# An antibody Fv against a DUF4398 domain-containing protein

Our target was a DUF4398 domain-containing protein from Pseudonocardiaceae: MNSRSKSGREIRTLAQANELLGSQRPRQSAPLTEWLTFYRHSAAVYAEVAEIDRGHHHEALYWASRERARAEEIVSEIDRAKRNQAADLTQR

We began with this Fv, each chain numbered sequentially: VH: QITLKESGPTLVKPTQTLTLTCTFSGFSLAKQAVAVSWIRQPPGKALEWLASILEDDYKFYNPSLKSRLTVTKDTSKNQVVLTMTNMDPVDTATYYCARSYMSSFAYWGQGTLVTVSS VL: DIQMTQSPSSLSTSVGDRVTITCRASQDISIYVAWYQQKPGKAPKLLIYDADDLKSGVASRFSGSGSGTDFTFTISSLQPEDVATYFCQQEFSYASTFGQGTKLEIK

Predicted structure:
């Protein structure tokens, strides 16, 4: 995924970022790894836009932080699942 | 287990400055990319968001209260501090600190009632 | 700022009944609504985020729906322990705002 629109234009506004990321949002049933990739990408897009769209600097930084925190929670969930799977295998 | 605890005075006089401290257990402010927020609730009334401090120390303030609020973070003590100047009886409320989960406030302190009275 | 208008302000109903609470946002906030339960003397408890995502560990009788400006919170079958005040919250803006709450009681 990237911060460019389908036409190759660089994302320059918060509204453009919201539109792009809305179209890239995984289905609710998607695996956690797909959600992790999305939230990391989303955080990077908002962080970049915060420095371009200076009129929405605060709001873009808020969204960047929000998406980064979601990615961190998902990392924790994936790590917990890996530990449980490893424990099951050692008991076989 | 993640826990948050508010501490500070429970009674202040009008015009005084309120300082509240939120102390965290079960996670590290230094190691985790989390936002911490202060929210208050006047008795019988709706919650009102006051301030947030992000993982990179960037700060957001409620625009109607911005001139009266300061939020700071001390990661070495695992604490966040709220300062609110020029207290008035209308500021009487239970004050909470909270930490986000999936961008919503999932981890709350027990709250501390602050009464502003002569 | 973004106003959240919640209704009804109070509701009295029977164990086993379906409960519906609504919130209306003063502008389009996409899906960025959370729902909280608050019991007397306690901090709010997060039940639902992103309009319809149930927080881990929350009972499946709680649900949410909606997008844009109109949002609904539902308890499919009311239990005695569900007596509480319920709030909606928008997280679309960094300046988050809350509904006034719905006090839920059992007849």
């Amino acid at each position: 995924m990237n911060s460019r629109s389908k036409s190759g234009r660089e994302i320059r506004t918060l509204a453009q970022a919201n539109e792009l990321l809305g179209s890239q949002r995984p289905r609710q049933s998607a695996p956690l790894t797909e959600w992790l990739t999305f939230y990391r990408h989303s955080a990077a897009v908002y962080a970049e836009v915060a420095e371009i769209d200076r009129g929405h600097h605060h709001e873009a930084l808020y969204w960047a932080s929000r998406e980064r925190a979601r990615a961190e929670e998902i990392v924790s969930e994936i790590d917990r699942a890996k530990r449980n799977q490893a424990a099951d295998l050692t008991q076989r | 287990q993640i826990t948050l605890k508010e501490s500070g005075p429970t009674l202040v006089k009008p015009t005084q400055t309120l300082t509240l401290t939120c102390t965290f257990s079960g996670f590290s402010l230094a190691k985790q990319a989390v936002a911490v927020s202060w929210i208050r609730q006047p008795p019988g009334k709706a919650l009102e968001w006051l301030a947030s401090i992000l993982e990179d120390d960037y700060k957001f303030y409620n625009p109607s209260l911005k001139s009266r609020l300061t939020v700071t973070k001390d990661t070495s003590k695992n604490q966040v501090v709220l300062t609110m100047t020029n207290m008035d009886p209308v500021d009487t409320a239970t004050y909470y600190c909270a930490r986000s989960y999936m961008s919503s406030f999932a981890y709350w302190g027990q709250g501390t009632l602050v009464t502003v009275s002569s | 700022d973004i106003q959240m208008t919640q209704s009804p302000s109070s509701l009295s109903t029977s164990v086993g009944d379906r409960v519906t609470i609504t919130c209306r946002a003063s502008q389009d906030i996409s899906i960025y609504v959370a729902w909280y339960q608050q019991k007397p003397g306690k901090a709010p408890k997060l039940l639902i985020y992103d309009a319809d995502d149930l927080k881990s560990g929350v009972a499946s009788r709680f649900s949410g729906s909606g997008s844009g400006t109109d949002f609904t919170f539902t308890i499919s079958s009311l239990q005695p322990e569900d007596v509480a005040t319920y709030f909606c919250q928008q997280e679309f803006s960094y300046a988050s705002t809350f509904g006034q709450g719905t006090k839920l009681e059992i007849k």

Nothing was measured in a lab: every structure and every effect on binding was a computer prediction.

## Around target H58, Y62 and R70

The first design was heavy-chain Y58E + light-chain S93Q. Y58 had hydrogen-bonded to target H58 and rested against H58 and L61, while S93 grazed target Y62. In this binder, the pair reduced predicted binding. The complex could not be modelled reliably, so the lost ring was only a suspect.

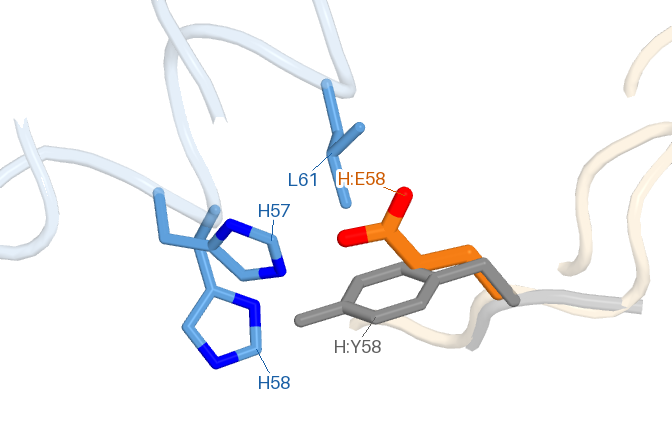
Heavy-chain Y58E is laid onto the earlier pose near target H57, H58 and L61, with the old side chain gray, the new one orange and target residues blue. Throughout, dashed lines are the polar contacts of just the one model drawn; the text goes by what most predictions agree on, which may be fewer bonds.

Next came light-chain E91T, at a residue whose backbone hydrogen-bonded to target Y62 and R66. Adding it was expected to leave binding about the same, and we kept the starting design. Although some contacts elsewhere dropped away, threonine held those backbone bonds, which probably made the side chain secondary.

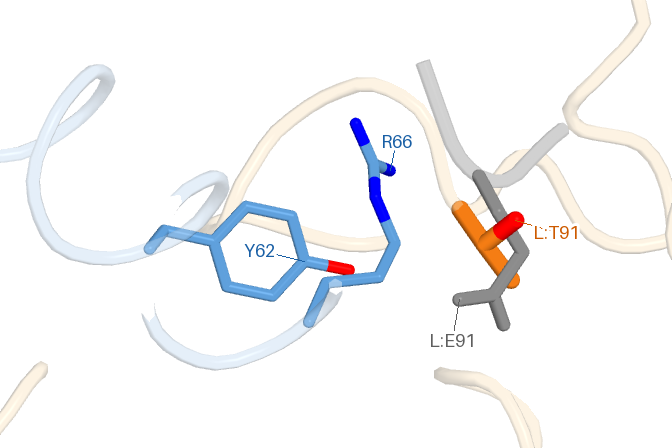
Light-chain E91T is shown with target Y62 and R66.

Then we had heavy-chain M102Q + light-chain S93L. M102 had lain against target Y39 and R70, with a backbone hydrogen bond to R70, and S93 had skimmed target Y62. With this pair, predicted binding came out far weaker than for the working design. No dependable pose emerged. Polar glutamine may have been a poor substitute for greasy methionine, but the mutations were not separated.

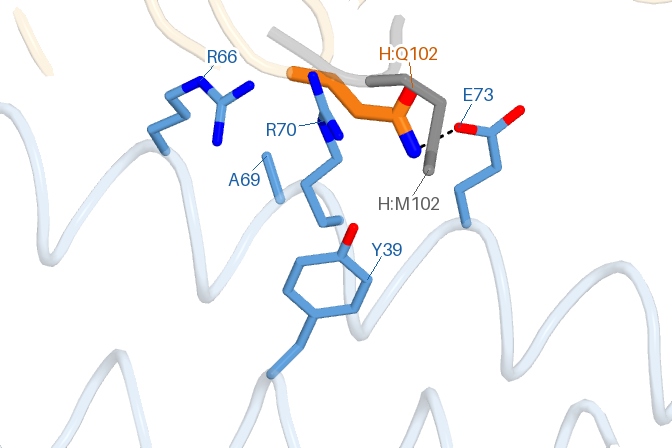
Heavy-chain M102Q appears among target Y39, R70 and E73.

## Target E72, E73 and the binder's aromatic rings

In heavy-chain A33M + E55Q, both old residues were marginal: A33 just reached target A69 and E72, and E55 brushed target S65 and R68. The pair improved predicted binding and entered the working design. M33 now leaned on target E72, while Q55 stayed peripheral. Target E73 traded its salt bridge with heavy-chain R99 for a backbone hydrogen bond from heavy-chain M102. Methionine's longer reach or the removal of a negative charge might have helped; neither could take the credit alone.

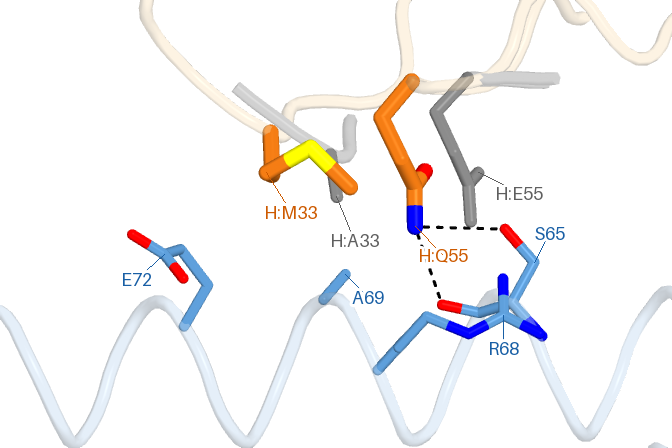
Heavy-chain A33M + E55Q is shown with target S65, R68, A69 and E72.

On that background came heavy-chain M33K + light-chain Y32W. M33 had been touching target E72, and Y32 sat against target W63 and R66. In this binder, the combination sharply reduced modelled binding. The Fv could not be placed with confidence. Tryptophan may have been too bulky, or lysine a poor replacement for a nonpolar contact.

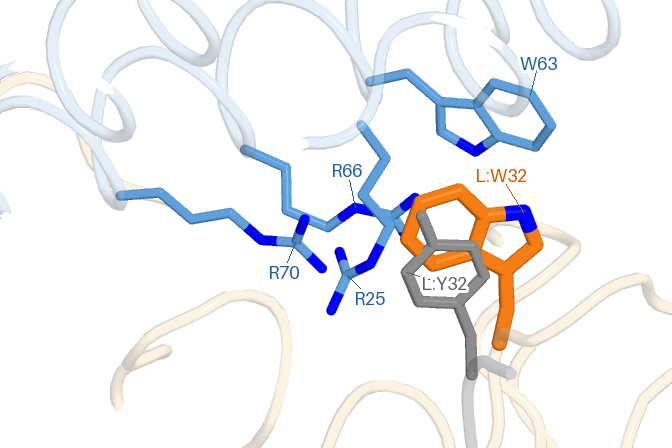
Light-chain Y32W appears beside target R25, W63, R66 and R70.

The next design was heavy-chain F60K + light-chain S93K. F60 had covered target H58 and Y62, with S93 at the edge of Y62. Adding these mutations was predicted to make binding much weaker. We had no trustworthy structure, but losing an aromatic contact and bringing positive charge toward an arginine-rich surface were both plausible costs.

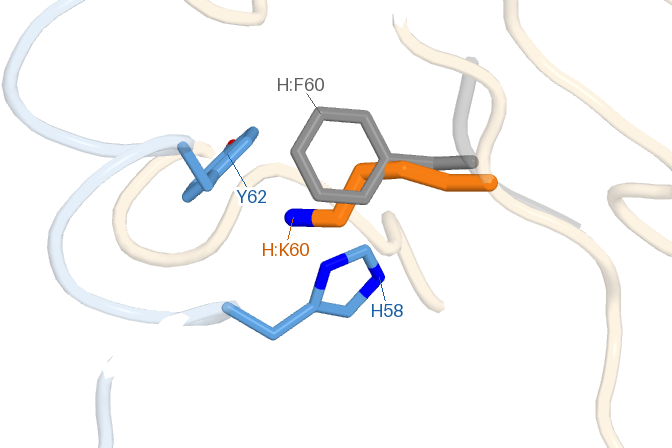
Heavy-chain F60K is overlaid on the earlier pose beside target H58 and Y62.

Heavy-chain Y101K replaced a CDR-H3 ring that rested on target E73. With this single mutation, computed binding came out far weaker than for the working design. You might have expected lysine to pair with that glutamate, yet no reliable pose formed. The ring's broad surface probably mattered more than an opposite charge.

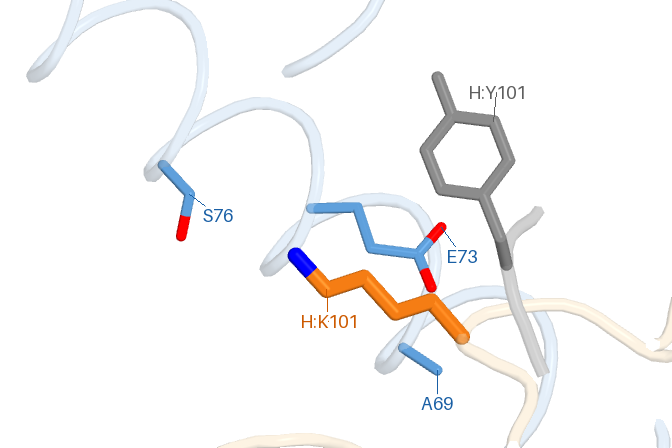
Heavy-chain Y101K is superimposed on the earlier pose near target A69, E73 and S76.

Light-chain Y32R + S93I changed the tyrosine lying against target W63 and R66, along with the serine grazing target Y62. The pair greatly weakened predicted binding, and the pose was uncertain. Arginine may have been repelled by the target's own arginines, although isoleucine could have contributed.

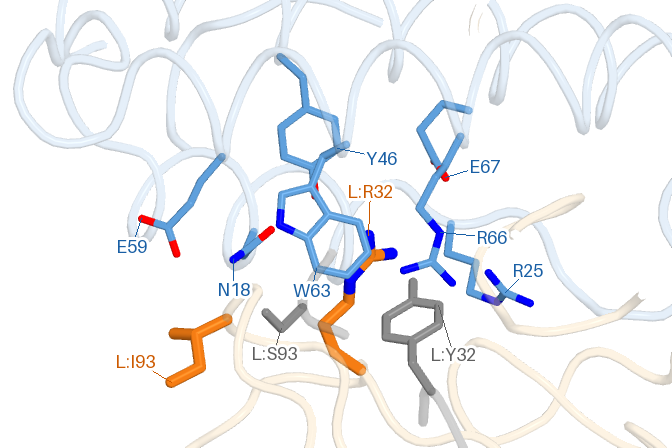
Light-chain Y32R + S93I is drawn with target residues including R25, E59, W63 and R66.

## Target S65 and the surface facing CDR-L2

Heavy-chain L54N altered a leucine that by then scarcely reached target S65. In this binder, it boosted predicted binding, and we carried it forward. N54 hydrogen-bonded to S65, and target E73 switched back from heavy-chain M102's backbone to heavy-chain R99. A compact polar side chain seemed a better neighbour for the serine hydroxyl than leucine had been.

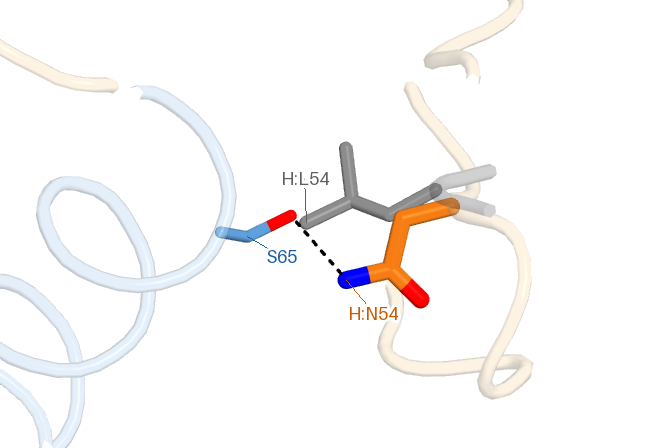
Heavy-chain L54N is shown facing target S65.

Light-chain D50E lengthened an aspartate that formed salt bridges with target R25 and R70. Adding it was expected to make binding weaker, so D50 stayed. Glutamate preserved those bridges, but heavy-chain M102 lost its backbone hydrogen bond to R70. The extra length perhaps disturbed an arginine that both chains shared.

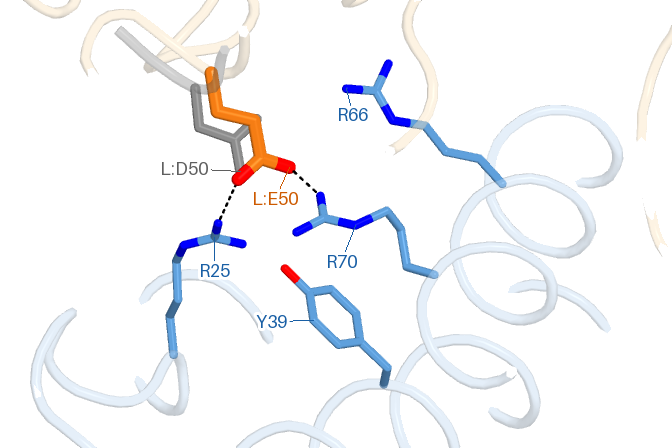
Light-chain D50E appears with target R25, Y39, R66 and R70.

Light-chain D52E made the same substitution at a residue that only brushed target Q28. With it, predicted binding came out about equal to that of the working design, which we kept. E52 made no lasting target contact, so there was presumably little to gain or lose.

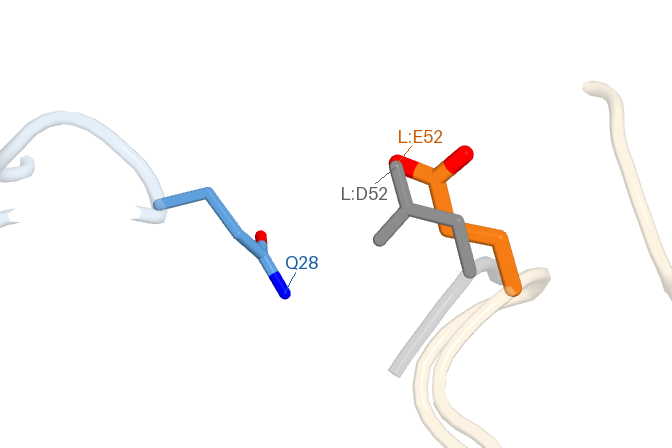
Light-chain D52E is shown near target Q28.

Heavy-chain N54T took us back to the asparagine hydrogen-bonded to target S65. It had essentially no effect on modelled binding, and N54 remained. Threonine nestled against S65 without the hydrogen bond, and light-chain Y94 lost touch with target E59. This suggested that small size and polarity counted for more than that particular bond.

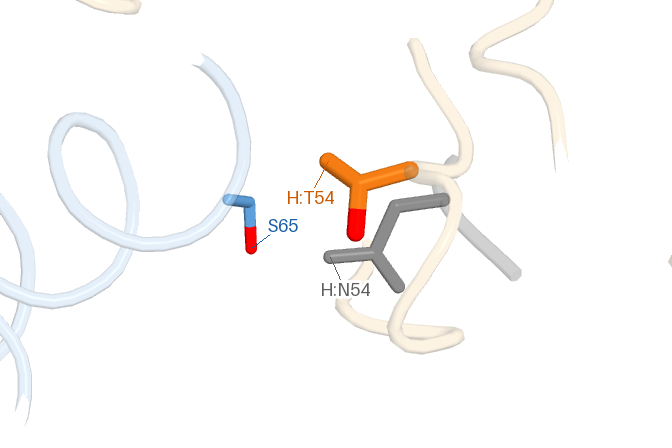
Heavy-chain N54T is drawn beside target S65.

Light-chain D50S swapped the aspartate bridging target R25 and R70 for a neutral residue. In this binder, it reduced predicted binding severely. Serine managed a hydrogen bond to R70 but no salt bridges. Taken with D50E, this implied that the site wanted both a negative charge and aspartate's short reach.

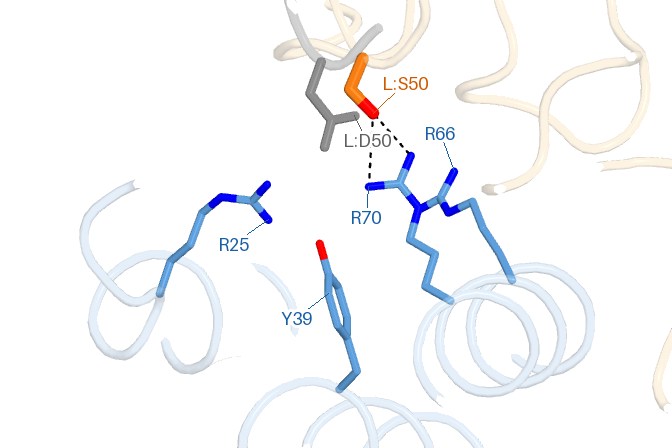
Light-chain D50S is shown among target R25, Y39, R66 and R70.

## Around target Y62, W63 and R66

Heavy-chain A35F changed a CDR-H1 alanine that had no consistent contact with the target. Adding it was predicted to make binding tighter, and it joined the working design. The ring pressed against target Y62, S65 and R66, although heavy-chain F60 let go of target H58. Phenylalanine apparently filled space that alanine had left empty.

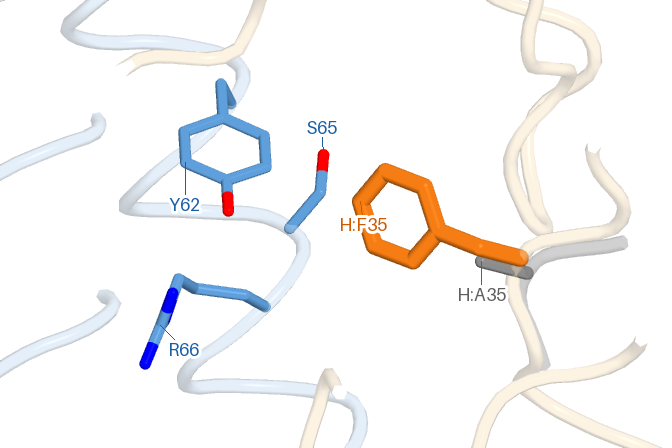
Heavy-chain A35F appears with target Y62, S65 and R66.

Light-chain E91D shortened the residue whose backbone bonded to target Y62 and R66. With it, computed binding came out level with the working design, so E91 stayed. Aspartate kept the backbone bonds and added a salt bridge to R66, to no evident benefit. As with threonine, the backbone seemed to do the work.

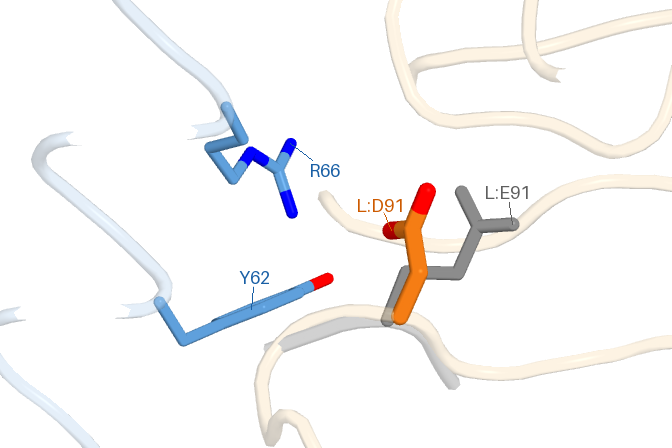
Light-chain E91D is drawn next to target Y62 and R66.

In light-chain I31L + Y32K, the old isoleucine had skimmed target R25 and the tyrosine had rested on target W63. The pair weakened predicted binding by a wide margin. L31 had no stable contact, while K32 still touched W63 but sat close to positively charged target R70. Repulsion was a likely cause, despite a new salt bridge from light-chain E91 to target R66, though Y32K was never tested alone.

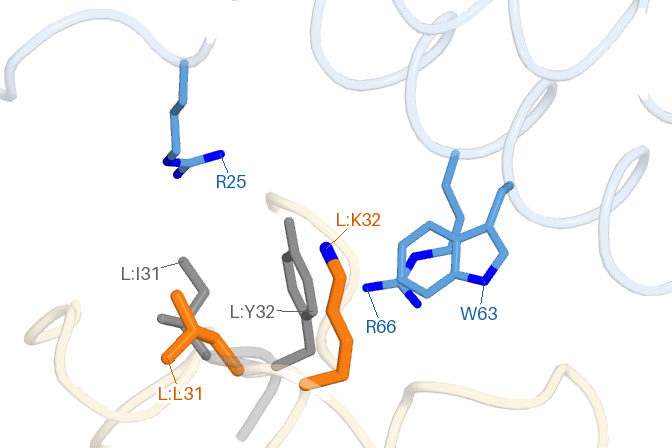
Light-chain I31L + Y32K is shown with target R25, W63 and R66.

## The whole interface

The best design carried heavy-chain A33M + A35F + L54N + E55Q with the light chain unchanged, and was predicted to bind far better than the start, in a confidently modelled pose.

Its sequence was: VH: QITLKESGPTLVKPTQTLTLTCTFSGFSLAKQMVFVSWIRQPPGKALEWLASINQDDYKFYNPSLKSRLTVTKDTSKNQVVLTMTNMDPVDTATYYCARSYMSSFAYWGQGTLVTVSS VL: DIQMTQSPSSLSTSVGDRVTITCRASQDISIYVAWYQQKPGKAPKLLIYDADDLKSGVASRFSGSGSGTDFTFTISSLQPEDVATYFCQQEFSYASTFGQGTKLEIK

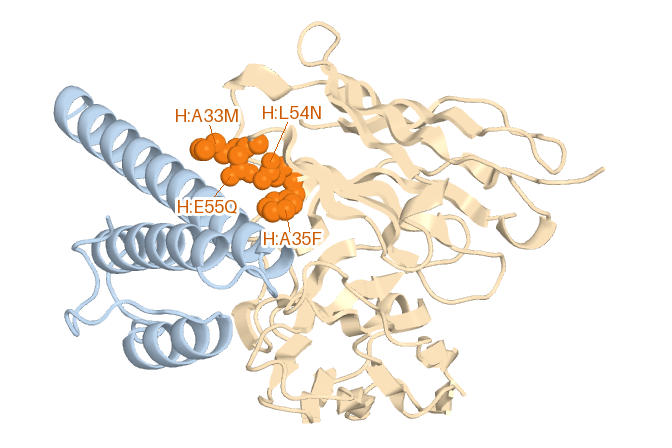
The final complex shows the target in pale blue, the binder in pale orange and side chains that differ from the start as orange spheres.

So what did this target want? The predictions favored a short acid at light-chain 50, facing target R25, R66 and R70, and aromatic rings at heavy-chain 35, against target Y62, S65 and R66, and at heavy-chain 101, against target E73. They also favored a small polar residue at heavy-chain 54, beside target S65. Light-chain 91 bonded through its backbone and tolerated glutamate, aspartate or threonine.

On the less direct evidence of paired mutations, they favored heavy-chain M33 and Q55 near target E72 and S65, and heavy-chain M102 on target R70. The same went for keeping the rings of heavy-chain Y58, heavy-chain F60 and light-chain Y32 along the target helix from H58 to W63.

What the predictions disfavored was lengthening or neutralizing light-chain D50, and trading interface rings for charged side chains, above all lysine or arginine.